# Tuning a helical minibinder against HPr

A histidine that receives and passes on a phosphoryl group during bacterial sugar uptake is the signature residue of this site on the phosphocarrier protein HPr, here from Bacillota. The structures and binding effects below are all computational predictions, not bench measurements.

Target sequence: MVRATVKVKNKVGLHARPAALFVQEAMKYPCKITVESDGKRADAKSILQVLALGVKCGQEISIITEGENENTALQKLVSLVENGLEGA

Starting binder, 84 residues: NNEDEVIGPDQEETPQRIKRRFRRIGYRLAKEYGIDEDDVDLFADLFYLMLKNAKKGMTIREIRRLARKILEILEEEAKEERQQ

Backbone model:
Amino acid sequence: MVRATVKVKNKVGLHARPAALFVQEAMKYPCKITVESDGKRADAKSILQVLALGVKCGQEISIITEGENENTALQKLVSLVENGLEGA
Amino acid sequence: NNEDEVIGPDQEETPQRIKRRFRRIGYRLAKEYGIDEDDVDLFADLFYLMLKNAKKGMTIREIRRLARKILEILEEEAKEERQQ
Repeated sequence: MVRATVKVKNKVGLHARPAALFVQEAMKYPCKITVESDGKRADAKSILQVLALGVKCGQEISIITEGENENTALQKLVSLVENGLEGA
Repeated sequence: NNEDEVIGPDQEETPQRIKRRFRRIGYRLAKEYGIDEDDVDLFADLFYLMLKNAKKGMTIREIRRLARKILEILEEEAKEERQQ
């Protein structure tokens, strides 16, 4: 199990478009992926749970990965958030 | 036009075909609801991501509720952008 904390820089936070990009990336990995923010937890593979976190611009999230490819999954998701969730 | 008809994953479909089919339904709904062209693809993605999580699929009635929920999410995002 590994974890990292990263700040969300996207102007709308982890909402609609950024959340869809994040969740679709998380779905590529077989490991368990959890997002924590402000005392709330979400399954990173559930768009509704991620949206329910209500993460705003400037807030930090912790990404926790456990299982097969946990290091690769963490690195990719952290990079995606650090790059502003601007994928195509 | 059977409101009780269920739309869901077909057991013989590959995940890629399921995603394509669900997104296509989402595109049709987005056009029906007059969604801005810039948001149609996002609407379809959200529709797919929510419909795929419904293990038993959804009736047409439930899909209309889902579409309205997505509209609310998109409207909230647009409002937050204007407040920047």

That histidine is the target's His15, in a loop just before the helix carrying Ala16, Arg17, Ala20 and Gln24. Another target helix presents Ile47, Leu48 and Leu51, right after Ser46. The binder meets this surface mainly with its second and third helices. Each mutant is built on the current lead, initially the starting design, and compared with it.

## Leu42Arg

Predicted affinity falls sharply with Leu42Arg. In the lead, this leucine on the binder's second helix rests against the target's Ala16 and Arg17. The mutant cannot be placed reliably, so its contacts are unknown, but a long, positive side chain beside a target arginine is plausibly a poor match in both size and charge.

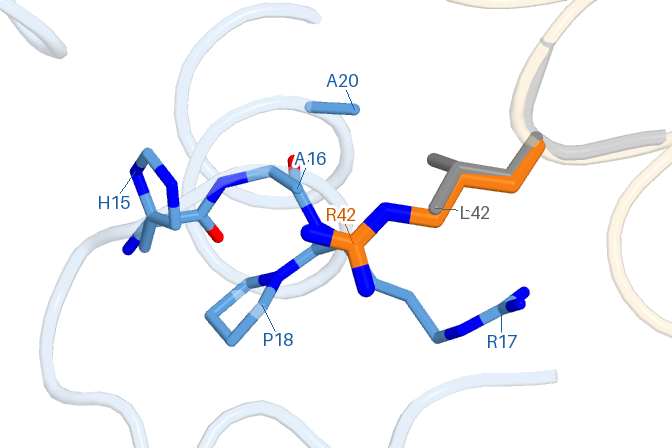
Leu42Arg laid onto the earlier design's pose, with the old side chain in gray, the new one in orange, and target residues including His15, Ala16 and Arg17 in blue. Throughout, dashed lines are the polar contacts of just the one model drawn; the text follows the consensus of the predictions, so the two can differ.

## Leu42Tyr

Leu42Tyr is expected to hurt badly. The leucine's contacts with target Ala16 and Arg17 give way to an uncertain binding arrangement. Tyrosine is uncharged, which suggests that bulk may be enough to cause trouble here.

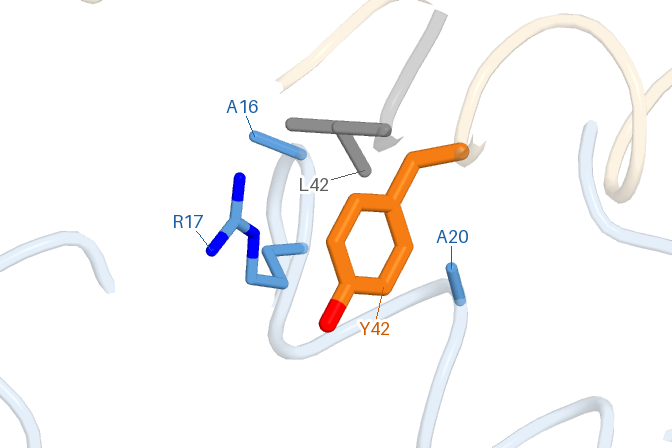
Leu42Tyr beside the target's Ala16, Arg17 and Ala20.

## Leu74Phe

The predicted effect of Leu74Phe is strongly negative. Leu74, on the binder's third helix, only grazes target Ala16, and the mutant yields no trustworthy complex. Losing such a faint contact hardly explains the result, though a ring might disturb how the binder's helices fit together.

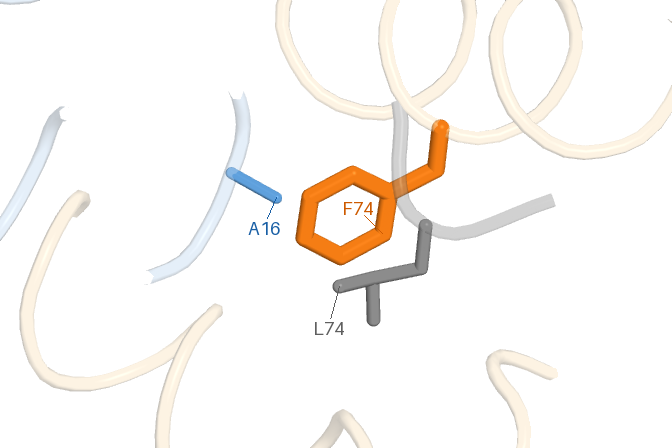
Leu74Phe near the target's Ala16.

## Leu46Met

Leu46Met is predicted to weaken binding. Leu46, on the binder's second helix, leans on target Ile47. Methionine is also hydrophobic but longer and more flexible, and with it this design has no dependable binding mode from which to read a cause.

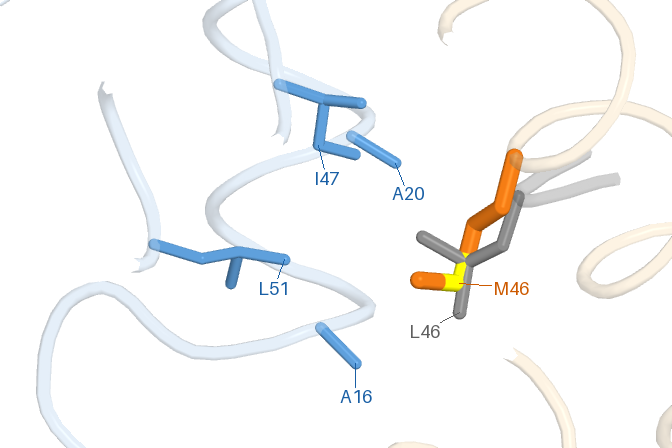
Leu46Met with the target's Ala16, Ala20, Ile47 and Leu51.

## Leu42Phe

With Leu42Phe, predicted affinity drops steeply. The model again cannot settle how the binder sits once the leucine against target Ala16 and Arg17 is enlarged. Phenylalanine lacks tyrosine's hydroxyl, so limited room is a likelier shared explanation than polarity.

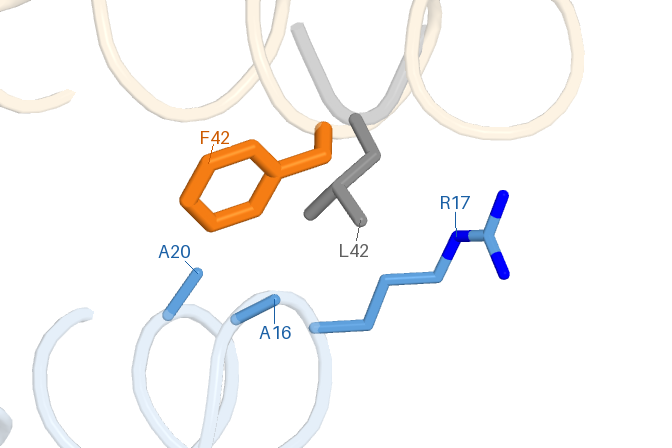
Leu42Phe beside the target's Ala16, Arg17 and Ala20.

## Leu42Val

Leu42Val leaves predicted affinity about level. Valine keeps the contacts with target Ala16 and Arg17, although the binder's Glu77 stops pressing on Ala16. The position appears to accept a smaller aliphatic side chain, but with no clear gain the lead keeps leucine.

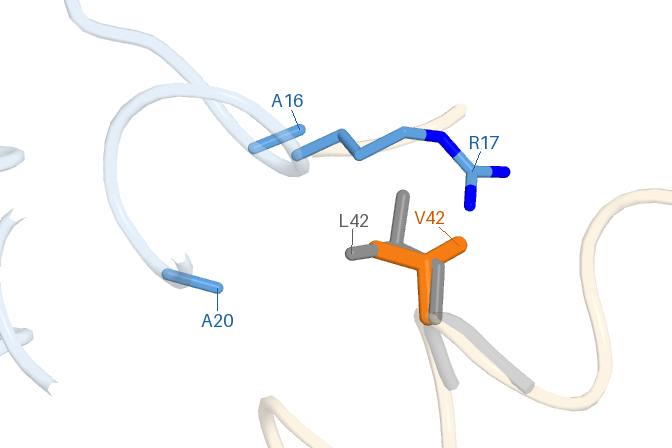
Leu42Val beside the target's Ala16, Arg17 and Ala20.

## Glu80Gln

Glu80Gln is expected to make little difference. Glu80, late in the binder's third helix, forms a salt bridge with target Lys56, whereas the neutral glutamine merely brushes target Val12 and His15. That bridge seems dispensable, as solvent-exposed ion pairs often are. The lead is unchanged.

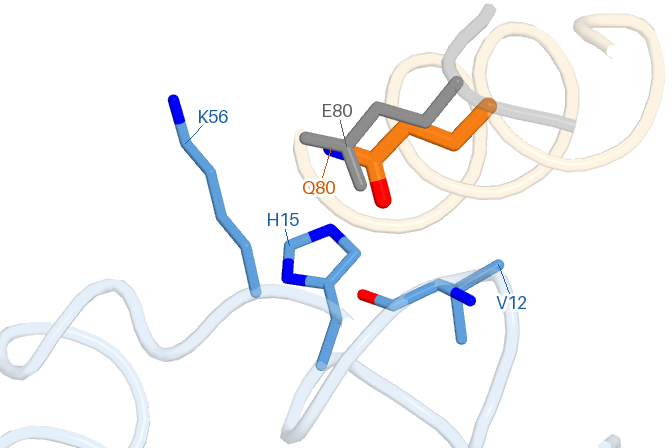
Glu80Gln with the target's Val12, His15 and Lys56.

## Leu74Tyr

Leu74Tyr is predicted to weaken binding severely. The leucine's light touch on target Ala16 is replaced by a complex too uncertain to interpret. Both aromatics have now fared alike here, which points to a size or shape constraint, possibly within the binder itself.

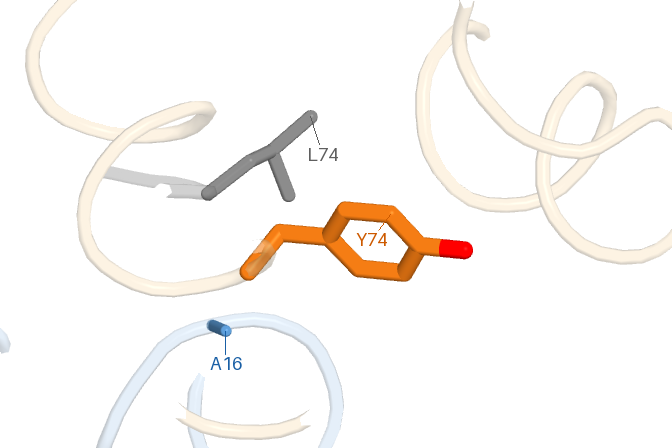
Leu74Tyr near the target's Ala16.

## Leu49Phe

Predicted affinity falls a long way with Leu49Phe. Leu49, on the binder's second helix, nestles among target Ala20, Gln24, Met27 and Ile47. The mutant has no reliable placement, perhaps because a rigid ring cannot follow a surface that leucine already fills.

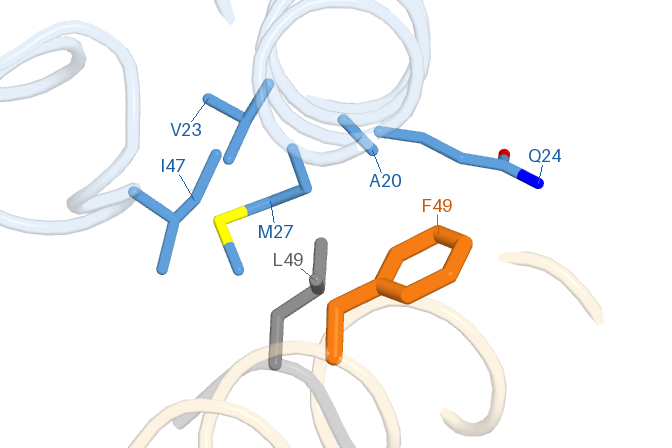
Leu49Phe with the target's Ala20, Val23, Gln24, Met27 and Ile47.

## Ile73Phe

Ile73Phe is expected to hurt. Ile73, on the binder's third helix, lies against target Ala16, and with phenylalanine the docking becomes doubtful. Alanine's tiny side chain lets a partner come close to the target backbone, which may leave little space for a ring.

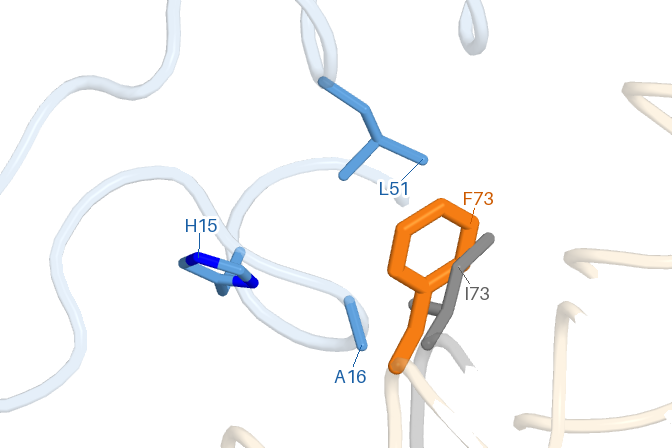
Ile73Phe with the target's His15, Ala16 and Leu51.

## Asp38Gln

The predicted effect of Asp38Gln is roughly neutral. At this spot on the binder's second helix, both side chains only skim target Arg17. The charge of Asp38 seems to matter little, perhaps because the binder's Asp39 supplies the salt bridge to that arginine. Aspartate stays.

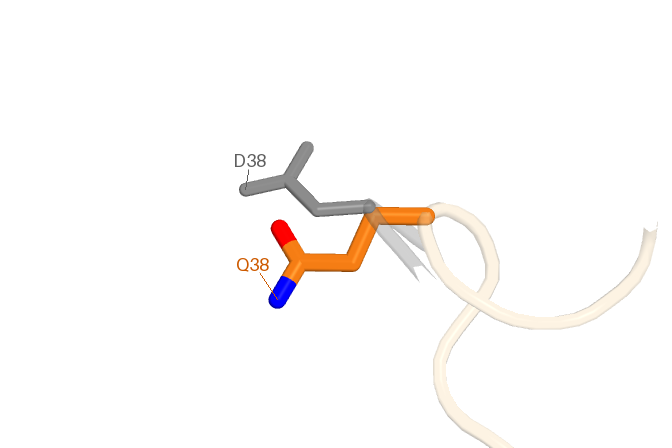
Asp38Gln, with no target residue close enough to be drawn.

## Lys69Glu

Lys69Glu is predicted to weaken binding. Lys69, on the binder's third helix, makes marginal contact with target Leu48, while glutamate makes no consistent contact with the target. Lysine's longer hydrocarbon stem may suit the leucine better, but so small a contact does not settle the cause, and the charge reversal could also matter.

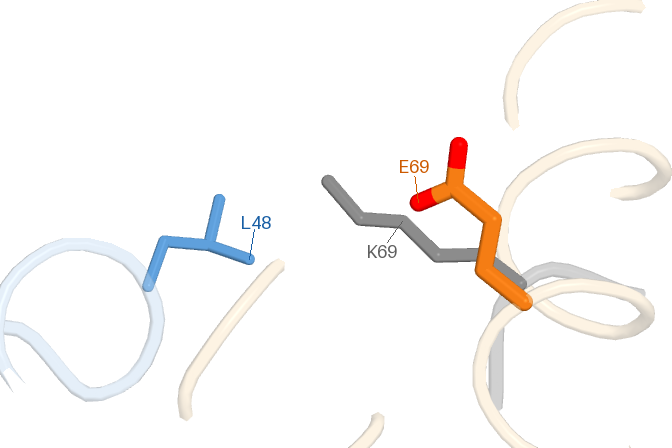
Lys69Glu near the target's Leu48.

## Met50Glu

Predicted affinity rises with Met50Glu. Met50, on the binder's second helix, sits against target Ile47 and Leu48. Glutamate keeps those contacts and adds hydrogen bonds to target Ser46 and the backbone of Ile47. The first turn of a helix exposes backbone NH groups and a partial positive charge, which probably explains why a carboxylate suits this otherwise greasy spot.

Elsewhere, binder Leu46 reaches target Ala16, binder Leu66 meets target Leu48, and binder Glu77 gains a hydrogen bond to the Ala16 backbone. The hydrogen bond from binder Lys19 to target Gln24 is lost. This mutant becomes the current lead.

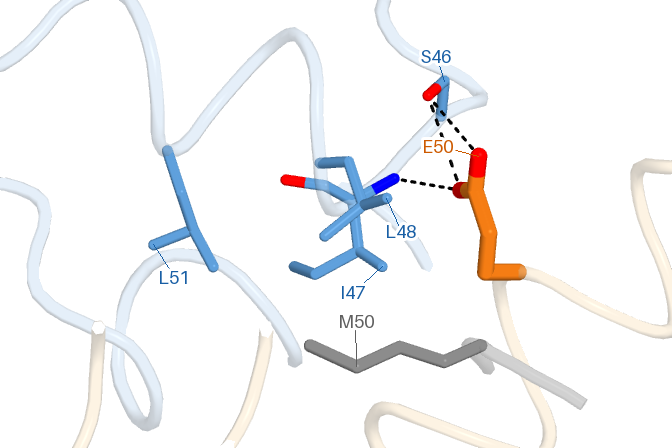
Met50Glu with the target's Ser46, Ile47, Leu48 and Leu51.

## Leu46Met with Glu50 in place

On this background, Leu46Met is expected to help. Methionine touches target Ala16 and Ile47, just as leucine does in the current lead. Binder Leu49 picks up contacts with target Val23 and Met27, while the salt bridge from binder Glu80 to target Lys56 disappears.

The same substitution was predicted to hurt the starting design, and Glu50 is the only difference between the two backgrounds. One reading is that glutamate anchors the helix so that a flexible methionine can settle in. The lead now carries Leu46Met + Met50Glu.

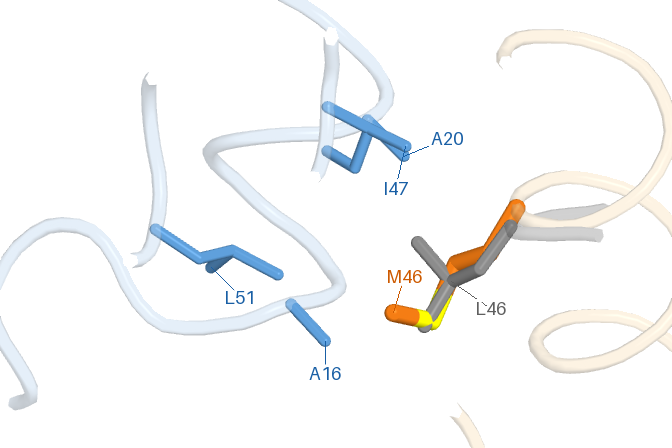
Leu46Met in the Glu50 design, with the target's Ala16, Ala20, Ile47 and Leu51.

## Glu77Gln

Glu77Gln lowers predicted affinity. Glu77, on the binder's third helix, lies against target His15 and Ala16 and hydrogen bonds to the Ala16 backbone. Glutamine keeps that bond and the His15 contact but no longer fits closely against Ala16. Since Ala16 also begins a helix, the missing negative charge may matter along with the looser fit. The lead keeps glutamate.

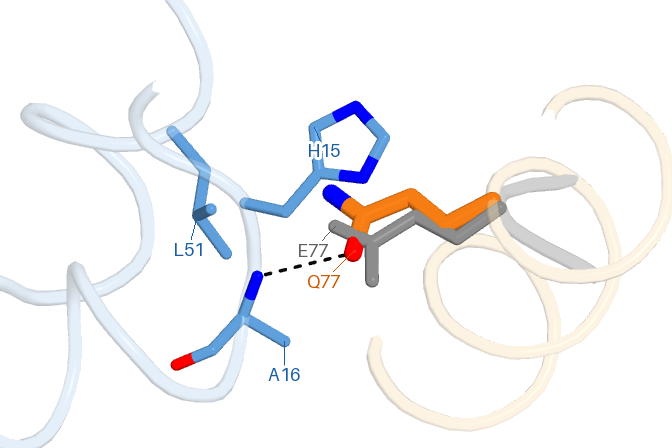
Glu77Gln with the target's His15, Ala16 and Leu51.

## Lys52Ile

Lys52Ile is predicted to strengthen binding. Lys52, on the binder's second helix, rests on target Met27, but isoleucine scarcely reaches it, and binder Leu49 loses its Met27 contact too. These thinner contacts do not explain the gain. The substitution is carried forward.

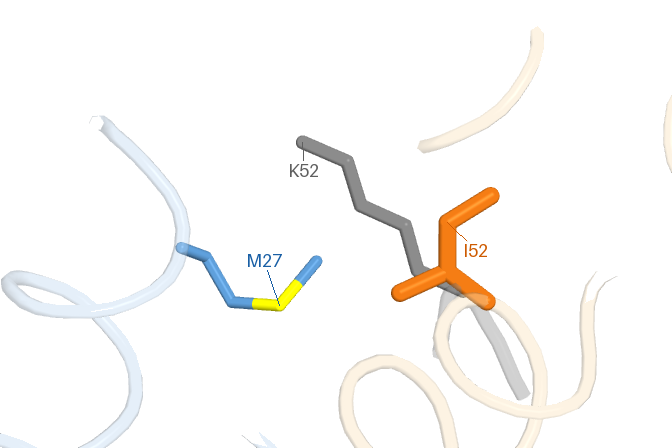
Lys52Ile near the target's Met27.

## What the predictions favor against HPr

The best design is Leu46Met + Met50Glu + Lys52Ile. Its predicted binding is far stronger than that of the start, and its interface is modelled with confidence.

Final sequence: NNEDEVIGPDQEETPQRIKRRFRRIGYRLAKEYGIDEDDVDLFADMFYLELINAKKGMTIREIRRLARKILEILEEEAKEERQQ

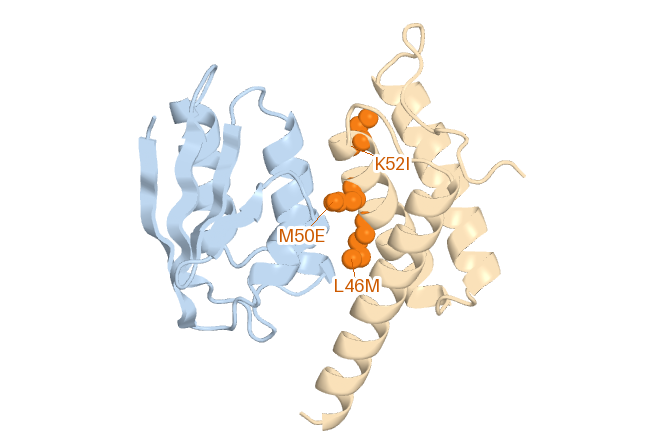
The whole final complex, with the target in pale blue, the binder in pale orange, and side chains that differ from the start as orange spheres.

The predictions favor a core of aliphatic or flexible hydrophobic side chains. Binder Leu42 covers target Ala16 and Arg17, and valine served equally well in the starting design. Binder Met46 spans target Ala16 and Ile47, though it is favored only with Glu50 present. Binder Leu49 covers target Ala20, Val23 and Gln24. From the binder's third helix, Leu66 and Lys69 meet target Leu48, and Ile73 meets target Leu51. Isoleucine is preferred to lysine at binder position 52, for reasons that remain unclear.

Around that core, the predictions favor carboxylates where target helices begin: binder Glu50 at target Ser46 and Ile47, and binder Glu77 at target His15 and Ala16. Binder Asp39 pairs with target Arg17, and binder Asn53 hydrogen bonds to the backbone of target Lys45, although neither was varied. The charges at binder positions 38 and 80 look optional, at least in the starting design.

In the backgrounds tried, the predictions argue against aromatic rings at binder positions 42, 49, 73 and 74, arginine at 42, glutamate at 69, and glutamine in place of Glu77.